# Reading a minibinder's interface with GrpE, change by change

The starting design was a 64-residue minibinder with two helices joined by a loop. Its target was GrpE, the nucleotide exchange factor of the chaperone DnaK.

Target sequence: MKKSKGEKDEKECNQCVELKQKIALMEQQNQSLSQQLQDISQRNLYLLADFENYKRQMDKRLQSEIEHANEKLLRDLLTIVDDLERAITTIKNDDDRKGLLLVYNNLMNLLKKYEVQRIECLGKQIDPNLHEVLIQENSPKEEGVVLEEFQKGYTYKNRVLRYSKVKVSKHIDENKKDSCEKGE

Starting binder: NDDDSDEEREEQRRMLQQLFRPLSRQYEFLKSRMDDGEDNEEARELIKSLLEIMEKIAEQMRRL

In silico complex, binder last:
């Protein structure tokens, strides 16, 4: 009976084939899982980058909102400065006026510390980026020269908080001889 | 950077606190003179404006 050795060898070959197939399936599964891990890792990197970009955008918006809120508050404060200046000129009691002046000077020093600066405009040429013309007045002075300041202007960190409100020269020749030459 | 944003917020809060003090002292000074019976229309308007700006400063400090 020669069936035992031949069957045994065939049975062992079948077991080797089954084991090799199982190993190949496990290797395929391992490669598939490795690819899934790589894909998830790549998606994580994209999400992290998107999140960091979102954070940067939100920080920029917060900075801008804080600056705009402070600018509005500082602009409102300038009306207090105007009122203090008016009160100083109209109060007749010397002790009261000196008290107002001390607080006014302290306030102006704080504003300067925080980069709030007066726009100087009297006698200068009009600058539409800094001045608001309320009135033009006939004058022998150069066209567009600031004649009078009705309201002080201020800048904050090189931005205009409030334009200077001014009167400017509309130049006329004191010799009113030739209005017809304008038609040249 | 979150650390730079926190520093800017704290600097803004400090500025508002420093502005609040002289405004508060001005209010108290004018209020004392008004209580002594001095009638001054400009002082009344200034007191009202001071109260309004002090409330706005306090509100802004709470938001920071």

All structures and effects on binding described here are computer predictions, not measurements.

The binder's first helix ran along the target's helices, setting Leu19 and Leu23 against the target's Leu77, and Phe29 against its Leu100. The second helix lay over the target's Leu73, Ile80 and Leu84. Each design below was made from the best design so far and compared with it.

## 1. K56L

The binder's Lys56, in the second helix, formed a salt bridge with the target's Asp76. Going by the prediction, K56L probably impaired binding severely, and it was dropped. No reliable bound arrangement emerged, so new contacts could not be read. A branched, nonpolar side chain may be a poor fit beside this charged patch.

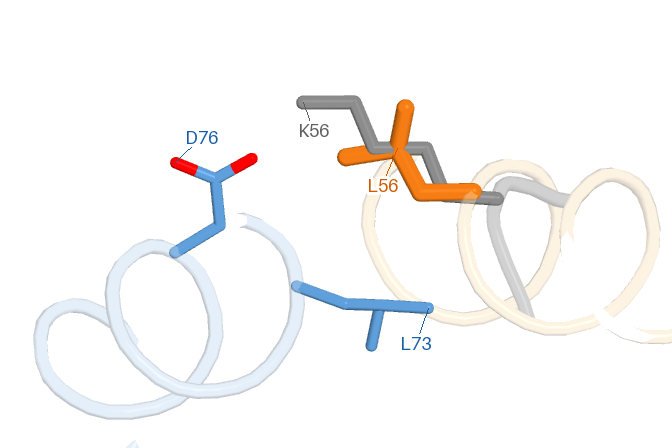
K56L overlaid on the earlier pose near the target's Leu73 and Asp76, with the old side chain gray, the new orange and target residues blue. Here and below, any dashes link polar atoms that lie close in one sampled model; only those that persist from model to model count as bonds in the text.

## 2. L23K

The binder's Leu23, in the first helix, rested against the target's Leu77. Introducing L23K brought a steep decline in predicted binding, and it was discarded. The binder could not be placed with confidence, plausibly because burying a charge against leucine is costly.

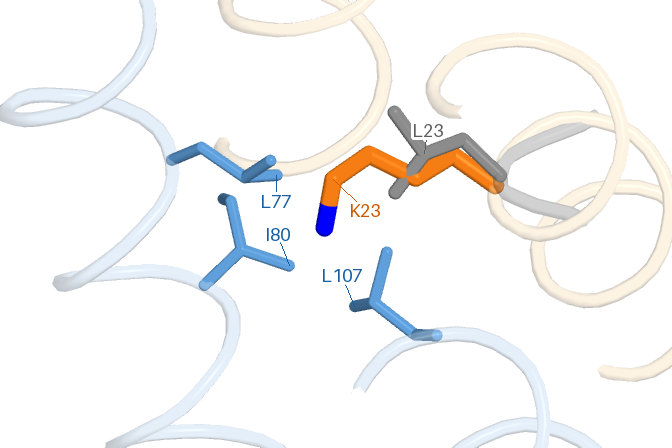
L23K overlaid on the earlier pose, with the target's Leu77, Ile80 and Leu107.

## 3. R33H

Late in the first helix, the binder's Arg33 made a salt bridge with the target's Asp96. The binder bearing R33H was predicted to perform like the best design so far, which stayed in place. Histidine touched and hydrogen-bonded to the same aspartate, suggesting that a polar contact could stand in for the charge pair.

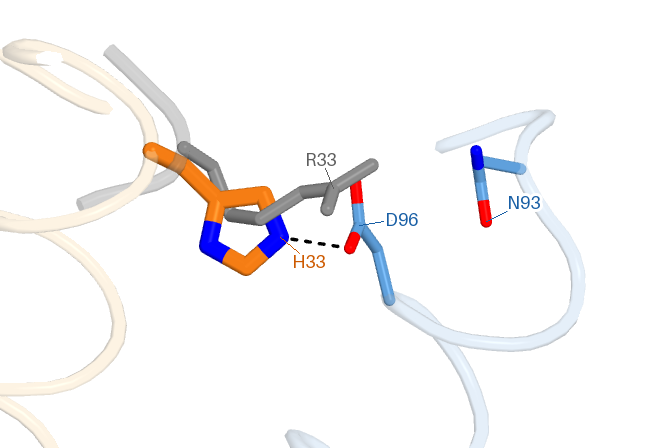
R33H beside the target's Asn93 and Asp96.

## 4. D2E, S5D and N40H

The binder's Asp2 sat near the like charge of the target's Asp59, Ser5 grazed the target's Leu62, and Asn40, in the loop, had no lasting contact. Together, D2E, S5D and N40H were a wash in the prediction and were not kept. Glu2 and Asp5 made no stable contacts, while His40 only brushed the target's Ile91 and Asp96, so the interface apparently gained and lost little.

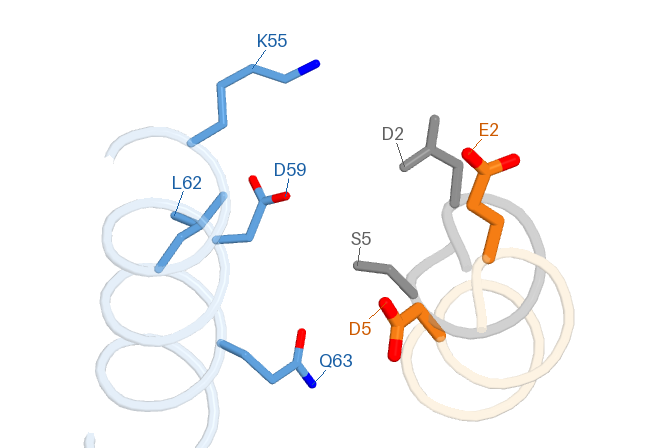
S5D and D2E near the target's Lys55, Asp59, Leu62 and Gln63.

## 5. S5P and L46E

The binder's Ser5 lightly touched the target's Leu62, and Leu46, in the second helix, lay against the target's Asp83 and Leu84. S5P with L46E probably impaired computed binding, and both were dropped. No dependable pose was found. Glutamate would face an acid and a leucine, while proline might disturb the first helix, so either could be responsible.

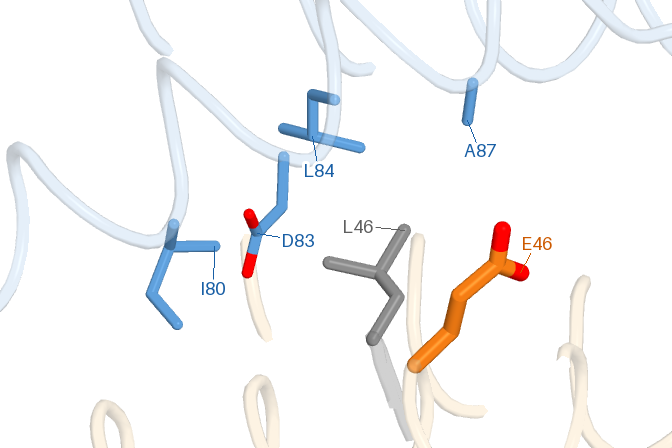
L46E overlaid on the earlier pose, with the target's Ile80, Asp83, Leu84 and Ala87.

## 6. K56E

This change reversed the charge of the binder's Lys56, the partner of the target's Asp76. Introducing K56E gave no real shift in predicted binding, and lysine stayed. Glu56 only skimmed the target's Leu73, and the binder's Gln60 lost its contact there. The salt bridge thus seemed dispensable, and leucine's trouble in design 1 may have been its nonpolar character or shape.

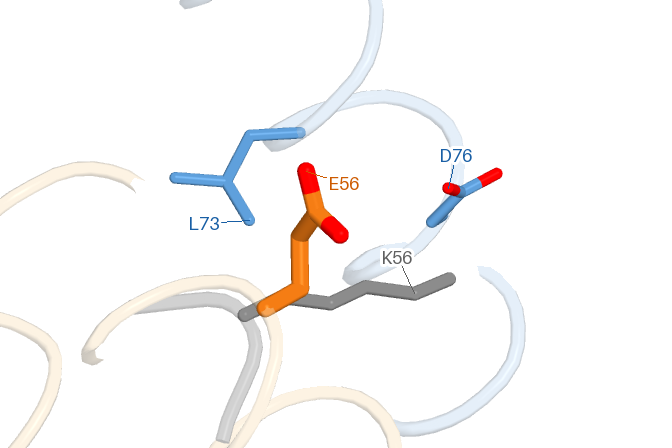
K56E near the target's Leu73 and Asp76.

## 7. R33K

Here lysine replaced the binder's Arg33, which paired with the target's Asp96. The binder bearing R33K was expected to match the best design so far, and arginine was retained. Lys33 preserved both the packing and the salt bridge, which probably explains the tie.

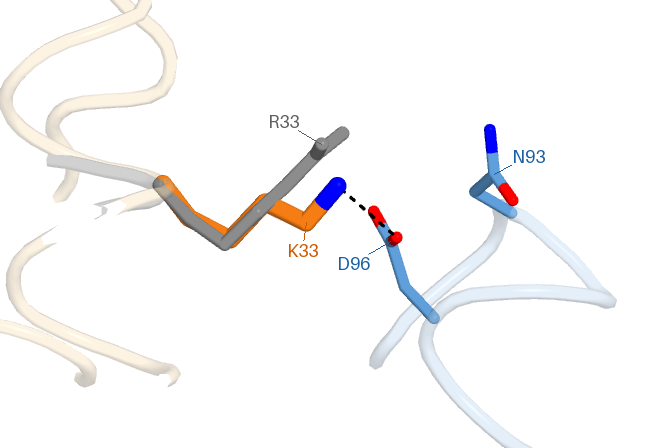
R33K beside the target's Asn93 and Asp96.

## 8. R25E and D39F

Neither the binder's Arg25, in the first helix, nor Asp39, in the loop, touched the target consistently. R25E with D39F was a predicted improvement, and both were carried forward. The new side chains also lacked lasting contacts, although the binder's Gln60 now reached the target's Ala69. The contacts did not explain the gain.

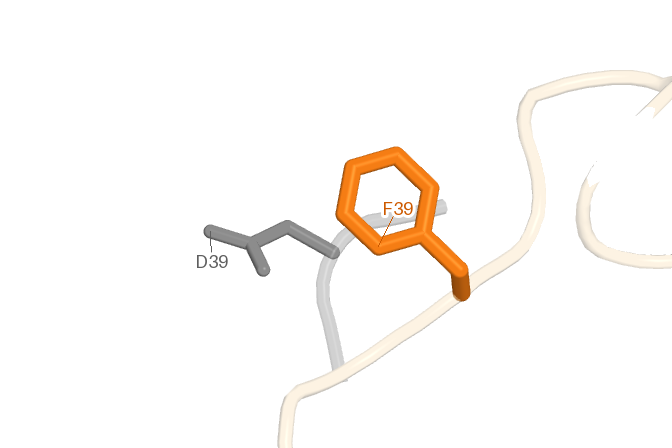
D39F, with no target residue close enough to be drawn.

## 9. S5V

Near the start of the first helix, the binder's Ser5 made only glancing contact with the target's Leu62. By the computed result, S5V probably improved binding greatly, and it was kept. Valine packed against the target's Leu62 and Gln63, and the binder's Glu8 gained contact with the target's Ile66 and Glu67, though Leu19 and Gln60 each lost a contact. A small hydrophobic group seemingly anchored this end of the helix as serine and aspartate had not.

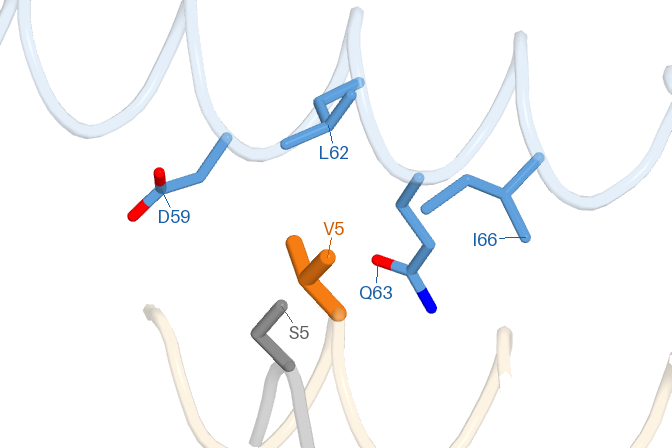
S5V among the target's Asp59, Leu62, Gln63 and Ile66.

## 10. E42M and E45A

In the second helix, the binder's Glu42 brushed the target's Thr90, while Glu45 had no regular partner. Introducing E42M and E45A caused a sharp decline in modelled binding, and neither was kept. Met42 packed against the target's Ala87 and Thr90, and Ala45 stayed clear. Far away, the binder's Glu8 lost its salt bridge to the target's Lys157, and Arg9 left the target's Ile66. The binder may have shifted, but the local contacts did not account for the decline.

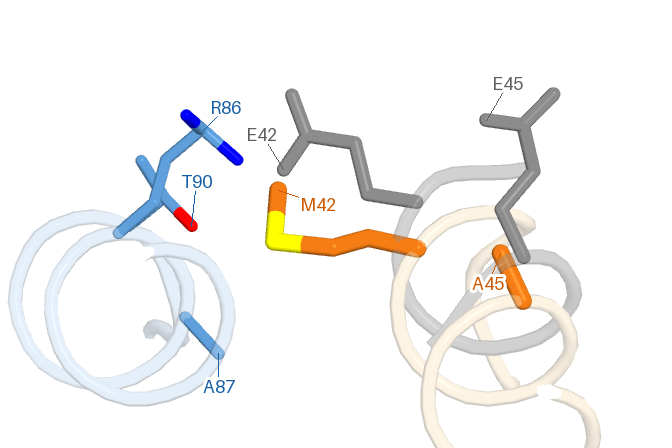
E42M and E45A near the target's Arg86, Ala87 and Thr90.

## 11. Q18E, Q26I and Q60N

The binder's Gln18 hydrogen-bonded to the target's Lys113 and Tyr114. Gln26 lay against the target's Leu84 and Val103, and Gln60 touched the target's Leu73 and hydrogen-bonded to its Asn70. The binder bearing Q18E, Q26I and Q60N was predicted to outperform the best design so far, and it took over.

Glu18 formed a salt bridge with the target's Lys113, kept the Tyr114 bond and reached Leu110. Ile26 added the target's Leu107 to its hydrophobic neighbours, while Asn60 kept only the hydrogen bond. The charge pair and the nonpolar packing both plausibly helped, but neither was tested alone.

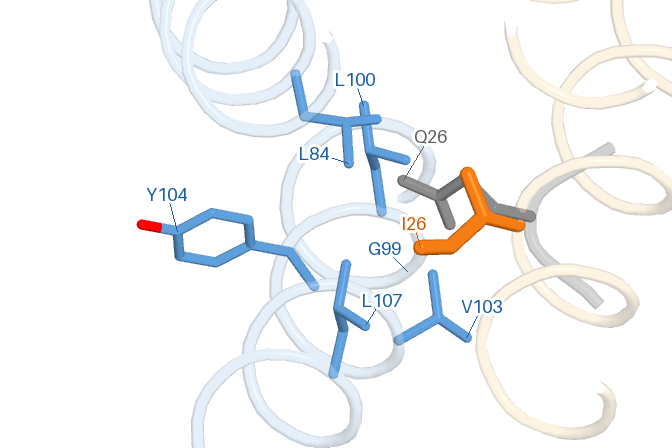
Q26I among the target's Leu84, Leu100, Val103 and Leu107.

## 12. Q12G

The binder's Gln12, in the first helix, touched the target's Ile66 and hydrogen-bonded to its Asn70 and Tyr156. Q12G was a predicted setback and was discarded. Glycine held none of those contacts, and the binder's Val5 slipped off the target's Leu62. Lost bonds and a more flexible helix could both have contributed.

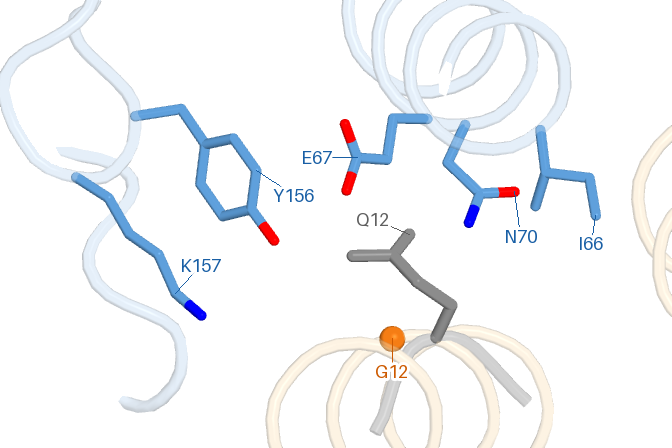
Q12G near the target's Ile66, Asn70 and Tyr156.

## 13. E8L

The binder's Glu8 touched the target's Ile66 and Glu67, sitting near the latter's like charge while pairing with the target's Lys157. E8L probably made no difference to computed binding and was not adopted. Leucine packed against the target's Gln63, Ile66 and Glu67. Added packing and relief from repulsion may have offset the lost salt bridge.

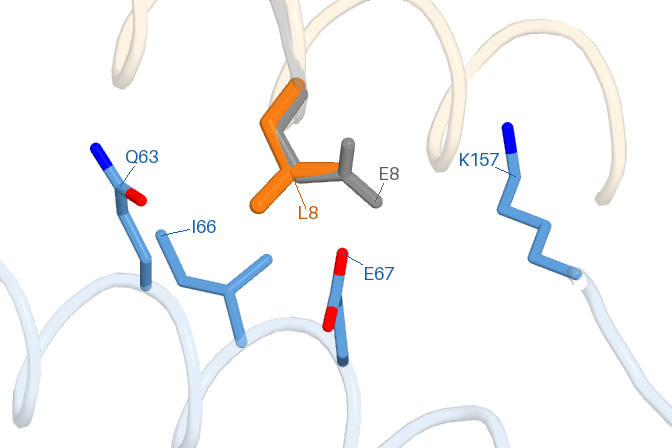
E8L among the target's Gln63, Ile66, Glu67 and Lys157.

## 14. L16Y, S49L and K56M

The binder's Leu16 touched the target's Asn70, Ser49 touched its Ile80, and Lys56 paired with its Asp76 near the like-charged Lys72. Introducing L16Y, S49L and K56M brought a decline in predicted binding, and all were dropped. Tyr16 hydrogen-bonded to the target's Asn70, Tyr16 and Met56 both met its Leu73, and Leu49 covered its Thr79 and Ile80. The salt bridges from binder positions 8 and 56 disappeared. A nonpolar residue at 56 echoed design 1, though extra bulk at 16 or 49 could also have been to blame.

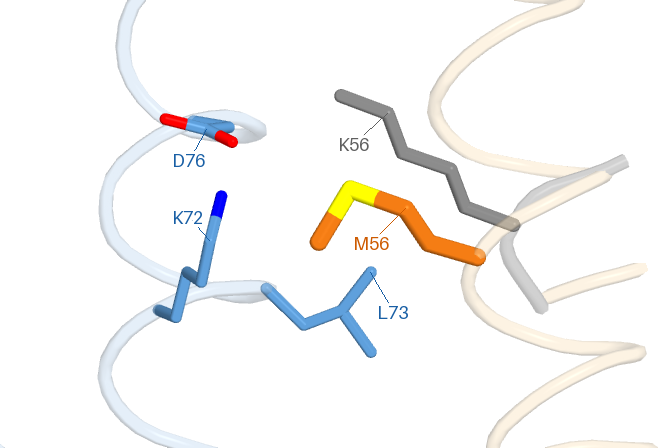
K56M near the target's Lys72, Leu73 and Asp76.

## 15. E8L, L30M and I57N

The binder's Glu8 contacted the target's Ile66, Glu67 and Lys157, Leu30 grazed its Leu100, and Ile57 rested on its Leu73. The binder bearing E8L, L30M and I57N was predicted to underperform the best design so far and was set aside. Leu8 met the target's Gln63 and Ile66, Met30 packed against its Leu100, and Asn57 stayed on its Leu73. Since E8L alone was neutral, suspicion fell on the other two, especially the polar asparagine against a leucine.

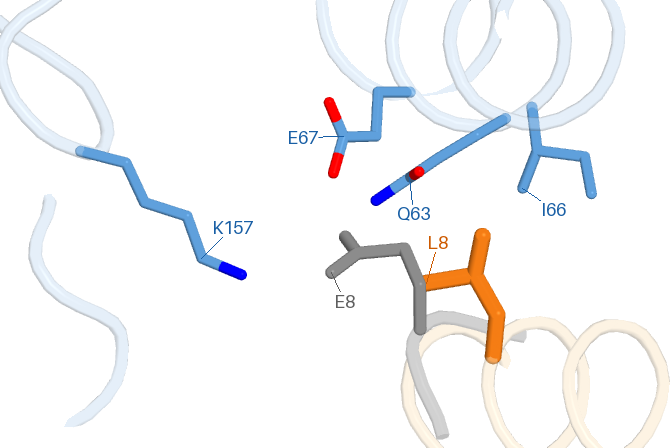
E8L with the target's Gln63, Ile66, Glu67 and Lys157.

## What GrpE wants from a binder

Design 11 was the best overall, combining S5V, Q18E, R25E, Q26I, D39F and Q60N. It was predicted to bind far better than the start, with a confidently modelled interface.

Final binder: NDDDVDEEREEQRRMLQELFRPLSEIYEFLKSRMDDGEFNEEARELIKSLLEIMEKIAENMRRL

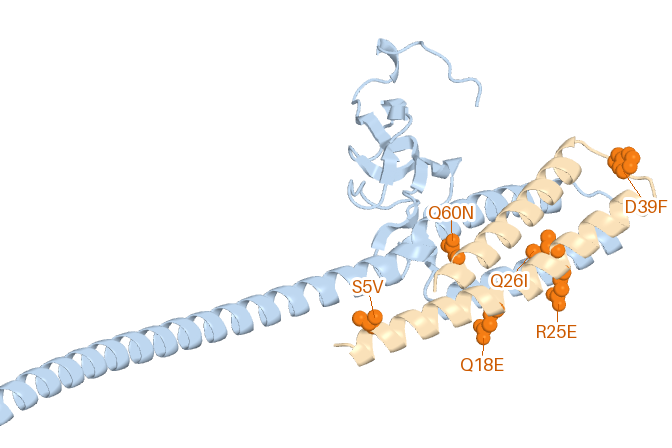
The final complex, with the target pale blue, the binder pale orange and side chains that differ from the start as orange spheres.

The predictions favor a hydrophobic core at binder positions 19, 23, 26, 46, 53 and 57, covering the target's Leu73, Leu77, Ile80, Leu84 and Leu107. They also favor valine at binder position 5 against the target's Leu62, the clearest gain from a single change.

Around that core they favor polar partners: Gln12 for the target's Asn70 and Tyr156 and, less certainly, Glu18 for its Lys113. Binder position 33 accepted arginine, lysine or histidine, position 56 either charge, and position 8 glutamate or leucine.

They argue against lysine at binder position 23, glycine at 12 and leucine at 56. On evidence from combined changes only, they also disfavor polar residues at 46 or 57 and replacing both Glu42 and Glu45 with nonpolar ones.